Designing a nanobody against Death on curing protein

The target is Death on curing protein from Eubacteriales.

Target sequence: MITLTKDQIIMLHEAIYERYGGALGVLNEGMLDSALQAPFQTFGGEELYPETKDKIIRLAYGLIKNHSFRDGNKRIGALVLLTLLEINGYHVNASNEEFVDIIMGIAASEKDDEDLKKWVEKHIGS

Starting nanobody, numbered sequentially along the chain: QVQLVESGGGLVQPGGSLRLSCVDSRSMSGSILLNWYRQAPGKERELVAALLLTGFPAYADSVKGRFTISRDNAKNTVYLQMRDLKPEDTAVYYCNLLDIDVYQPRPWGQGTQVTVSS

Here is the predicted structure of the unmutated complex.
């Protein structure tokens, strides 16, 4: 899995701040670390998220929901999802509106990580 | 963001070098990810190299140490420097980018053919 480091995710968040404004900075570093580690959790020696795309989905979900940054948690989760899918060979074929709709649904707790997984599986590979 | 234009391909012998160019007629200031892909006959398109807005590169294992991705903002150009070319590098090469303001990649361009043969 080709991935982003914590520092690279923070730098991407800084670019979001520069473009869209809001409150800059990490609010809770422990929650950021939790989001970064969750994709690699094991149970009984077995990975909970064995496939690369499932790890990417779990990371993006955690970035949206964990409130790791003072602001821009939806955007950092969305951009990390797209970046990691593309660099791991999962070309996303969806309109901007379709993508915004799933991200907003997750942020509003109307949709969960299983919904994001189904969305990703529907829109990759074309 | 309409099209990126790939160039610099050609016929080269094994062990040779080529530098591919990808030109954007617009400013690249909003780009967060710049990619090179390739597609060999009968195979799926695969990522070759990526350059993050931070300047950090990523490479496919098959090209590490032989290929270098770089960017020249003054020329709105992304380069792929290929060294020690092998027959398995024969493919059409494409560039693409992800803008911070747009959540989907741009359409694929025409690409540039690289052929490694004796």
């Amino acid at each position: 899995m080709i991935t982003l480091t914590k520092d690279q995710i923070i730098m991407l968040h800084e670019a979001i701040y520069e473009r869209y404004g809001g409150a800059l900075g990490v609010l809770n570093e422990g929650m950021l670390d939790s989001a970064l580690q969750a994709p690699f959790q094991t149970f009984g020696g077995e990975e909970l998220y064995p496939e690369t795309k499932d790890k990417i989905i779990r990371l993006a979900y955690g970035l949206i929901k964990n409130h790791s940054f003072r602001d821009g948690n939806k955007r950092i989760g969305a951009l990390v999802l797209l970046t990691l899918l593309e660099i791991n060979g999962y070309h996303v074929n969806a309109s901007n509106e379709e993508f915004v709709d799933i991200i907003m649904g997750i942020a509003a707790s109307e949709k969960d990580d299983e919904d994001l997984k189904k969305w990703v599986e529907k829109h990759i590979g074309s | 963001q309409v099209q990126l234009v790939e160039s610099g391909g050609g016929l080269v012998q094994p062990g040779g070098s080529l530098r591919l160019s990808c030109v954007d007629s617009r400013s690249m200031s909003g780009s967060i990810l710049l990619n090179w892909y390739r597609q060999a006959p009968g195979k799926e398109r695969e990522l070759v190299a990526a350059l993050l807005l931070t300047g950090f590169p990523a490479y496919a294992d098959s090209v590490k140490g032989r290929f270098t991705i770089s960017r020249d903002n003054a020329k709105n150009t992304v380069y792929l420097q290929m060294r020690d070319l092998k027959p398995e590098d024969t493919a059409v090469y494409y560039c693409n980018l992800l803008d911070i303001d747009v959540y989907q990649p741009r359409p694929w361009g025409q690409g540039t053919q690289v052929t490694v043969s004796s």

All structures and outcomes here are computed from models of the binding interface rather than measured.

Problem 1. Binder G30, in CDR1, grazes target R19. What does G30E do?

Solution. Computed binding stays about level, and the starting design remains the current lead. The glutamate forms a salt bridge with target R19, and binder L33 gains contact with target E86. The cost of shedding water may offset the attraction between the charges.

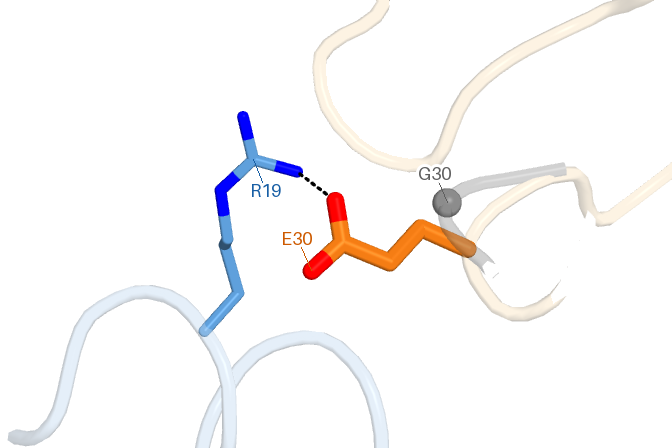
G30E beside target R19, with the old side chain gray, the new one orange and target residues blue. Throughout, dashed lines are the polar contacts of just the one model drawn; some don't hold up in repeat predictions, and the text doesn't count them.

Problem 2. Binder L33 in CDR1 rests on target T83 and I87, F56 in CDR2 on target Q8, and I100 in CDR3 on target A15, I16, R19 and L79. How does L33I + F56Y + I100V fare?

Solution. Computed binding goes down sharply, and the changes are dropped. The binder can no longer be placed reliably. Conservative substitutions in all three loops may add up to a poor fit, but none can be singled out.

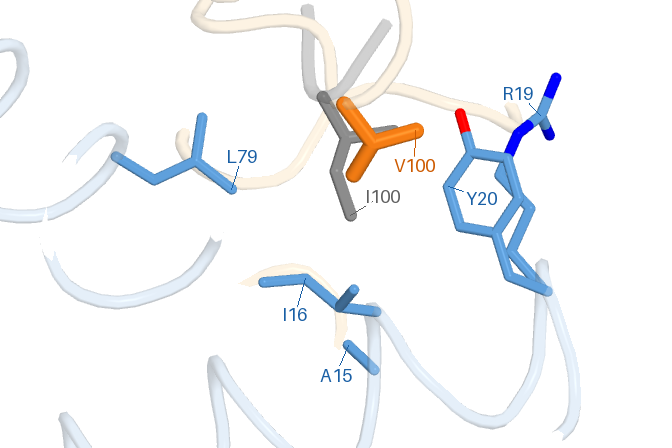
I100V with target A15, I16, R19, Y20 and L79.

Problem 3. Binder G30 lies near target R19, L33 against target T83 and I87, and F56 against target Q8. What follows from G30V + L33E + F56L?

Solution. The step is rejected, with computed binding far down and no dependable model of the complex. A charge beside the nonpolar target I87 is a plausible cause, though the other changes may contribute.

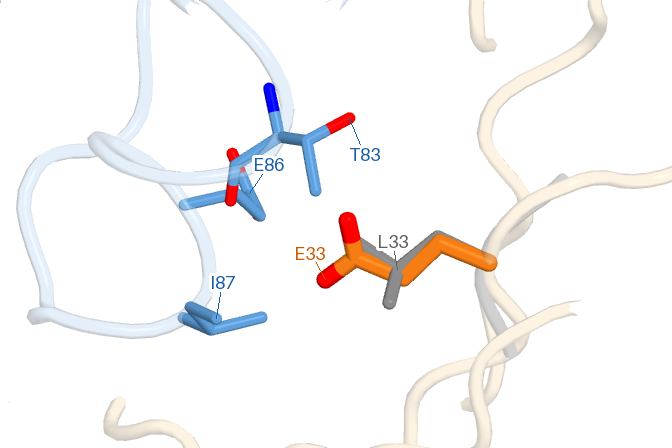
L33E with target T83, E86 and I87.

Problem 4. Binder L33 meets the target helix at T83 and I87. What happens with L33M alone?

Solution. Computed binding hardly moves, so leucine stays. Methionine keeps those contacts and adds target E86, which binder Y37 also now leans on, while binder L52 loses target L4. Another nonpolar side chain of similar size seems acceptable here.

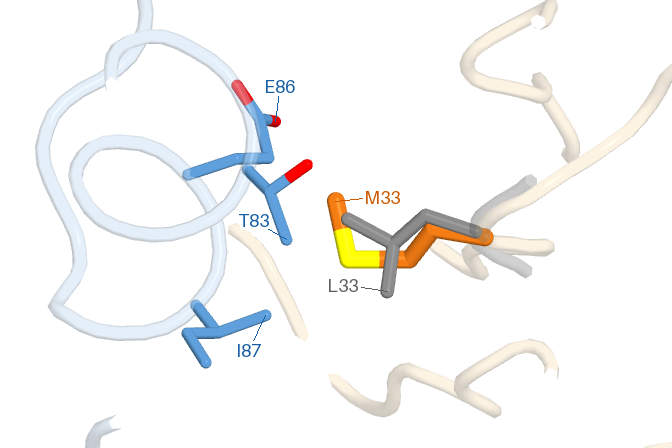
L33M with target T83, E86 and I87.

Problem 5. Binder Y59 in CDR2 has no consistent partner, while L98 in CDR3 touches target L82. What is the effect of Y59H + L98D?

Solution. Computed binding goes down steeply, and the current lead stands. The binder's placement becomes uncertain. Burying aspartate against a leucine would probably be costly, although this step does not separate that effect from Y59H.

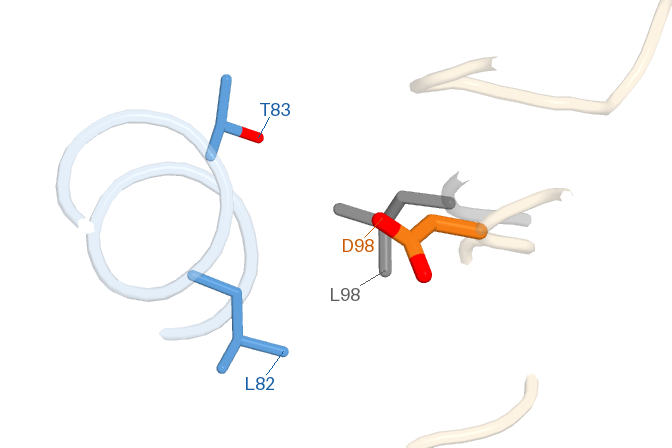
L98D with target L82 and T83.

Problem 6. In CDR3, binder D101 brushes target R19 and Y20, and Y103 lies against target N96, F99 and V100. Which way does D101E + Y103Q go?

Solution. Computed binding goes down, and neither change is kept. Binder E101 settles against target Y20 and binder L33 reaches target E86, but the glutamine only skims the tyrosine's former partners. Losing the ring from this largely hydrophobic patch probably outweighs the gains.

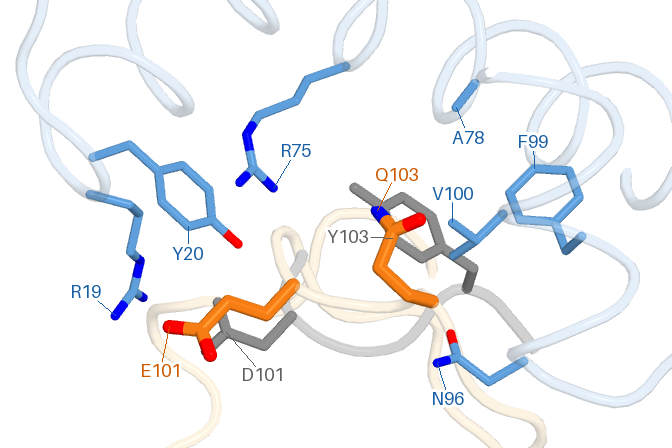
D101E + Y103Q with target residues including R19, Y20, N96, F99 and V100.

Problem 7. Binder A58 in CDR2 just reaches target I2, while V102 and P105 in CDR3 make no lasting contact. What comes of A58H + V102P + P105D?

Solution. Computed binding goes up, making this the current lead. The histidine rests on target I2, the proline meets target A78 and L79, and the aspartate hydrogen-bonds to target N96. Target E86 gains packing from binder L33 and Y37 and a salt bridge from binder R106. Proline may hold CDR3 in a shape that suits the helix, but the credit belongs to the set.

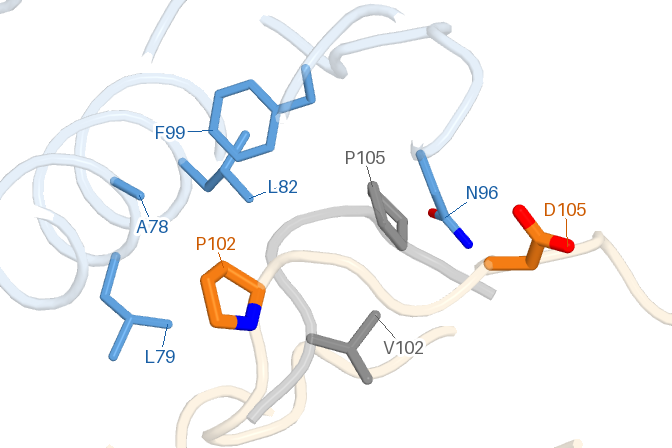
V102P + P105D with target A78, L79, L82, N96 and F99, the old binder overlaid on the new pose.

Problem 8. Binder G30 grazes target R19, with which binder D99 in CDR3 now forms a salt bridge. Binder Y103 covers target F99 and V100 and has a backbone hydrogen bond to target N96. How does G30P + D99M + Y103E compare?

Solution. This step sends computed binding down and is discarded. The new proline touches target R19, binder D101 bonds to target R19 and Y20, and binder F56 gains target Q8. However, methionine gives up the salt bridge and only skims target L79, while glutamate holds target N96 but leaves F99 and V100. Binder I100 and P102 both lose target L79, and P102 also loses target A78. The new polar bonds apparently cannot replace that hydrophobic packing.

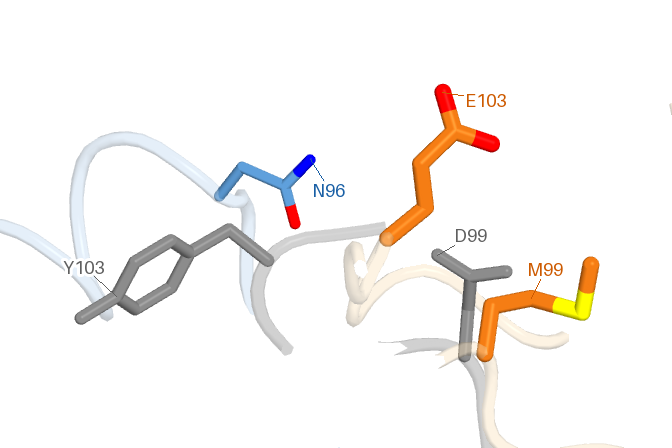
D99M + Y103E with target N96, the old binder overlaid on the new pose.

Problem 9. Binder R106, late in CDR3, forms a salt bridge with target E86. What does R106G do?

Solution. Computed binding goes a long way down, so arginine is retained. No reliable bound arrangement emerges. Glycine cannot pair with the target's negative charge and may also loosen the loop; either could explain the loss.

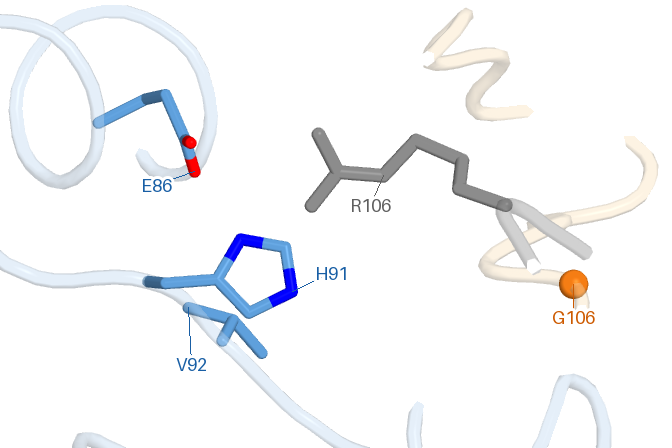
R106G with target E86, H91 and V92.

Problem 10. Binder P102 sits against target A78 and L79. What is the result of P102D?

Solution. Proline stays, because computed binding goes down heavily. The variant cannot be positioned with confidence. Aspartate likely suits this nonpolar surface poorly, and it also removes proline's restraint on the backbone.

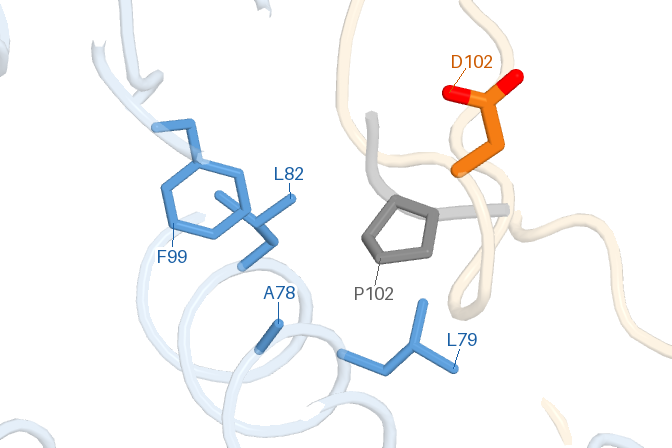
P102D with target A78, L79, L82 and F99, the variant overlaid on the earlier design's pose.

Problem 11. Binder I32 in CDR1 contacts target L12 and L79, and A50 in CDR2 scarcely reaches target I87. How does I32V + A50F fare?

Solution. Computed binding goes up, and both changes enter the current lead. Valine keeps the same partners, phenylalanine lies against target I2 and I87, and binder Y103 gains target A78. The ring probably fills hydrophobic space that alanine leaves empty, though neither change is tested alone.

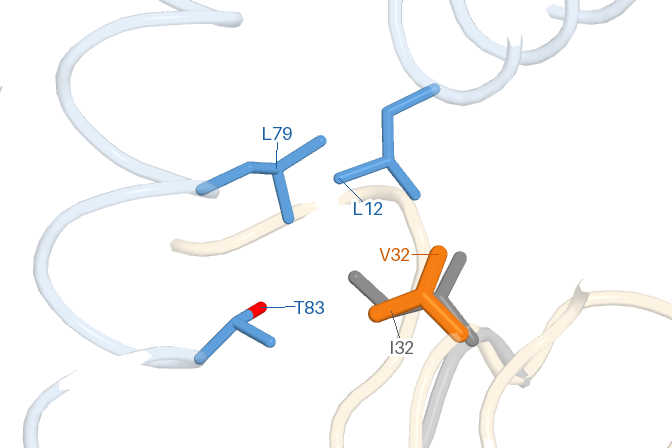
I32V with target L12, L79 and T83.

Problem 12. Binder I100 nestles among target A15, I16, R19 and L79, with binder P102 against target A78 and L79. What follows from I100Y + P102Y?

Solution. Computed binding goes down by a wide margin, and the pair is dropped. Binder Y100 keeps target A15 and R19 and adds Y20, but loses I16 and L79. Binder Y102 merely brushes target N96. Packing also disappears between binder Y37 and target E86, and between binder Y103 and target A78 and V100. One or both rings may be too bulky for CDR3 to seat closely.

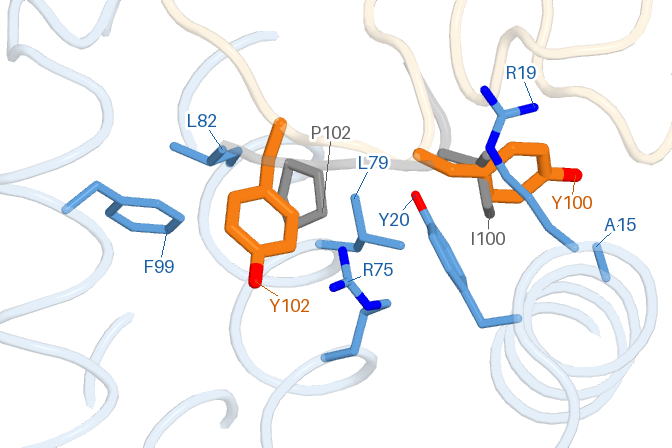
I100Y + P102Y with target residues including A15, R19, Y20 and L79.

Problem 13. Binder Y103 touches target A78, F99 and V100, with a backbone hydrogen bond to target N96. What happens with Y103L?

Solution. This single change takes computed binding far down, so tyrosine remains. Leucine keeps the hydrogen bond and target F99 and V100 but misses A78, and binder D105 loses its backbone bond to target N96. These modest differences do not fully explain the drop. The site likely favors a broad, flat ring over hydrophobicity alone.

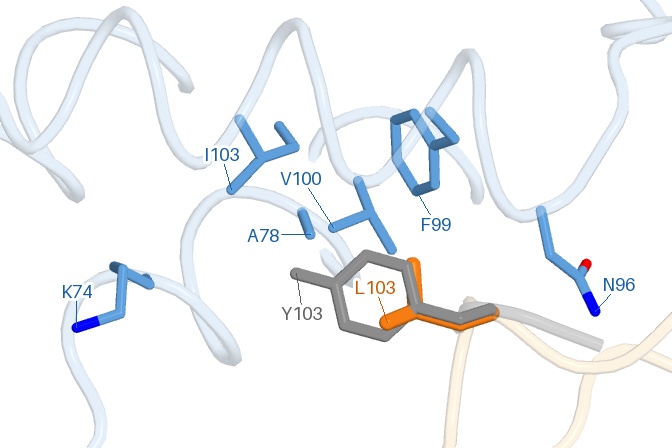
Y103L with target K74, A78, N96, F99, V100 and I103.

Problem 14. Binder Y103 still covers target A78, F99 and V100, and both it and binder D105 have backbone hydrogen bonds to target N96. What does Y103V + D105Q do?

Solution. Computed binding goes down greatly, leaving the current lead in place. Valine engages only target N96, and glutamine finds no stable partner. Binder P102 gains target F99, but the salt bridge from binder R106 to target E86 is lost. Valine is probably too small to stand in for the ring, and D105Q may add to the loss.

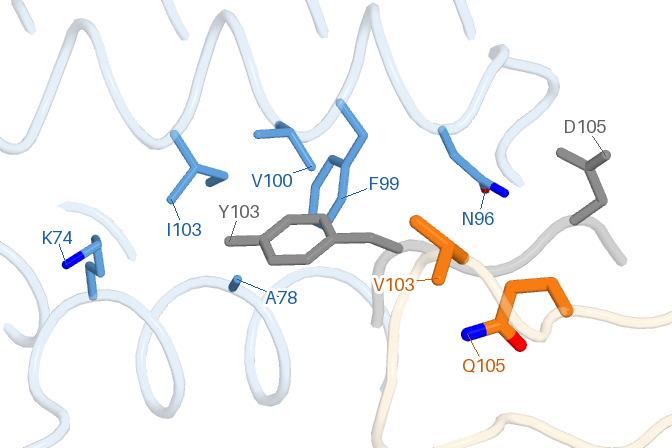
Y103V + D105Q with target residues including A78, N96, F99 and V100.

Problem 15. Binder L52 in CDR2 leans on target L4. Which way does L52F go?

Solution. Computed binding goes up, and the variant becomes the current lead. Phenylalanine spans target L4, Q8 and T83. Binder L53 and F56 replace binder T54 against target M11, and F56 also meets target Q8. The larger ring seems to improve the fit across CDR2, enough to offset binder Y103 losing target A78 and binder D105 losing its bond to target N96.

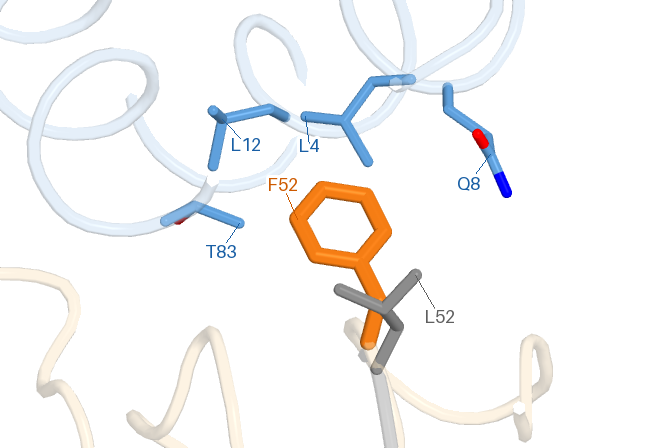
L52F with target L4, Q8, L12 and T83.

Problem 16. Binder Q104 in CDR3 makes glancing contact with target N96. What is the effect of Q104A?

Solution. Computed binding is essentially unchanged, and the change is not adopted. Alanine touches target N96 just as lightly, suggesting that this side chain contributes little.

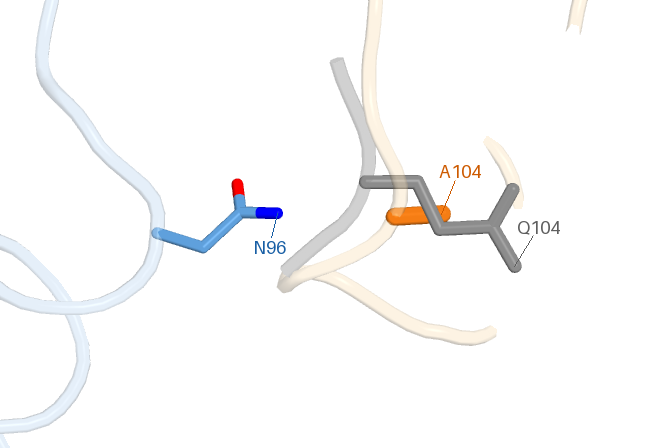
Q104A with target N96.

The best design overall comes from step 15 and carries I32V + A50F + L52F + A58H + V102P + P105D. Its computed binding is far above that of the start, and its interface is predicted with confidence.

Final sequence: QVQLVESGGGLVQPGGSLRLSCVDSRSMSGSVLLNWYRQAPGKERELVAFLFLTGFPHYADSVKGRFTISRDNAKNTVYLQMRDLKPEDTAVYYCNLLDIDPYQDRPWGQGTQVTVSS

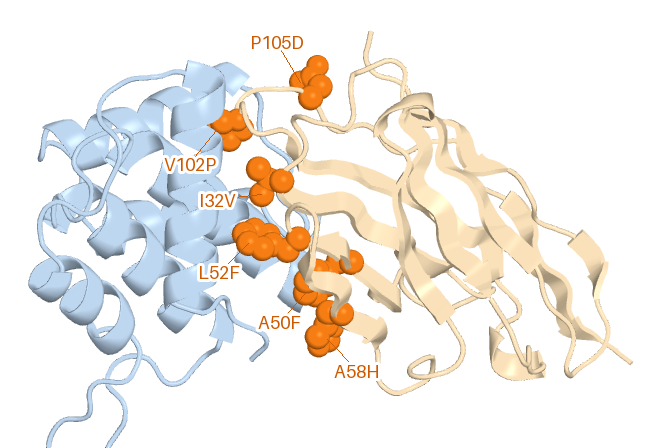
The final complex, with the target pale blue, the binder pale orange and side chains that differ from the start as orange spheres.

The predictions favor a binder that covers this target's helices with closely fitting nonpolar side chains. In CDR3, that means L98 against target L79, L82 and T83, I100 against target A15, I16, R19 and Y20, and a compact P102 against target R75, A78 and L79. The ring of binder Y103 belongs over target F99 and V100, since every step that replaces it lowers computed binding.

In CDR2 the models favor aromatic rings: most clearly F52 against target L4, Q8 and T83, and, as parts of combined changes, F50 against target I2 and I87 and H58 against target I2. CDR1 is suited by moderate nonpolar side chains, with V32 on target L12 and L79 and leucine or methionine at 33 on target T83 and I87. Polar partners complete the interface, with binder R106 and Y37 engaging target E86 and binder D99 pairing with target R19.

The predictions argue against aspartate at binder 102, leucine at 103 and glycine at 106. Combined changes also cast doubt on acidic residues at binder 33, 98 and 103, and on tyrosines at 100 and 102. An extra salt bridge, as at binder 30, need not raise predicted binding, so preserving the hydrophobic fit comes first.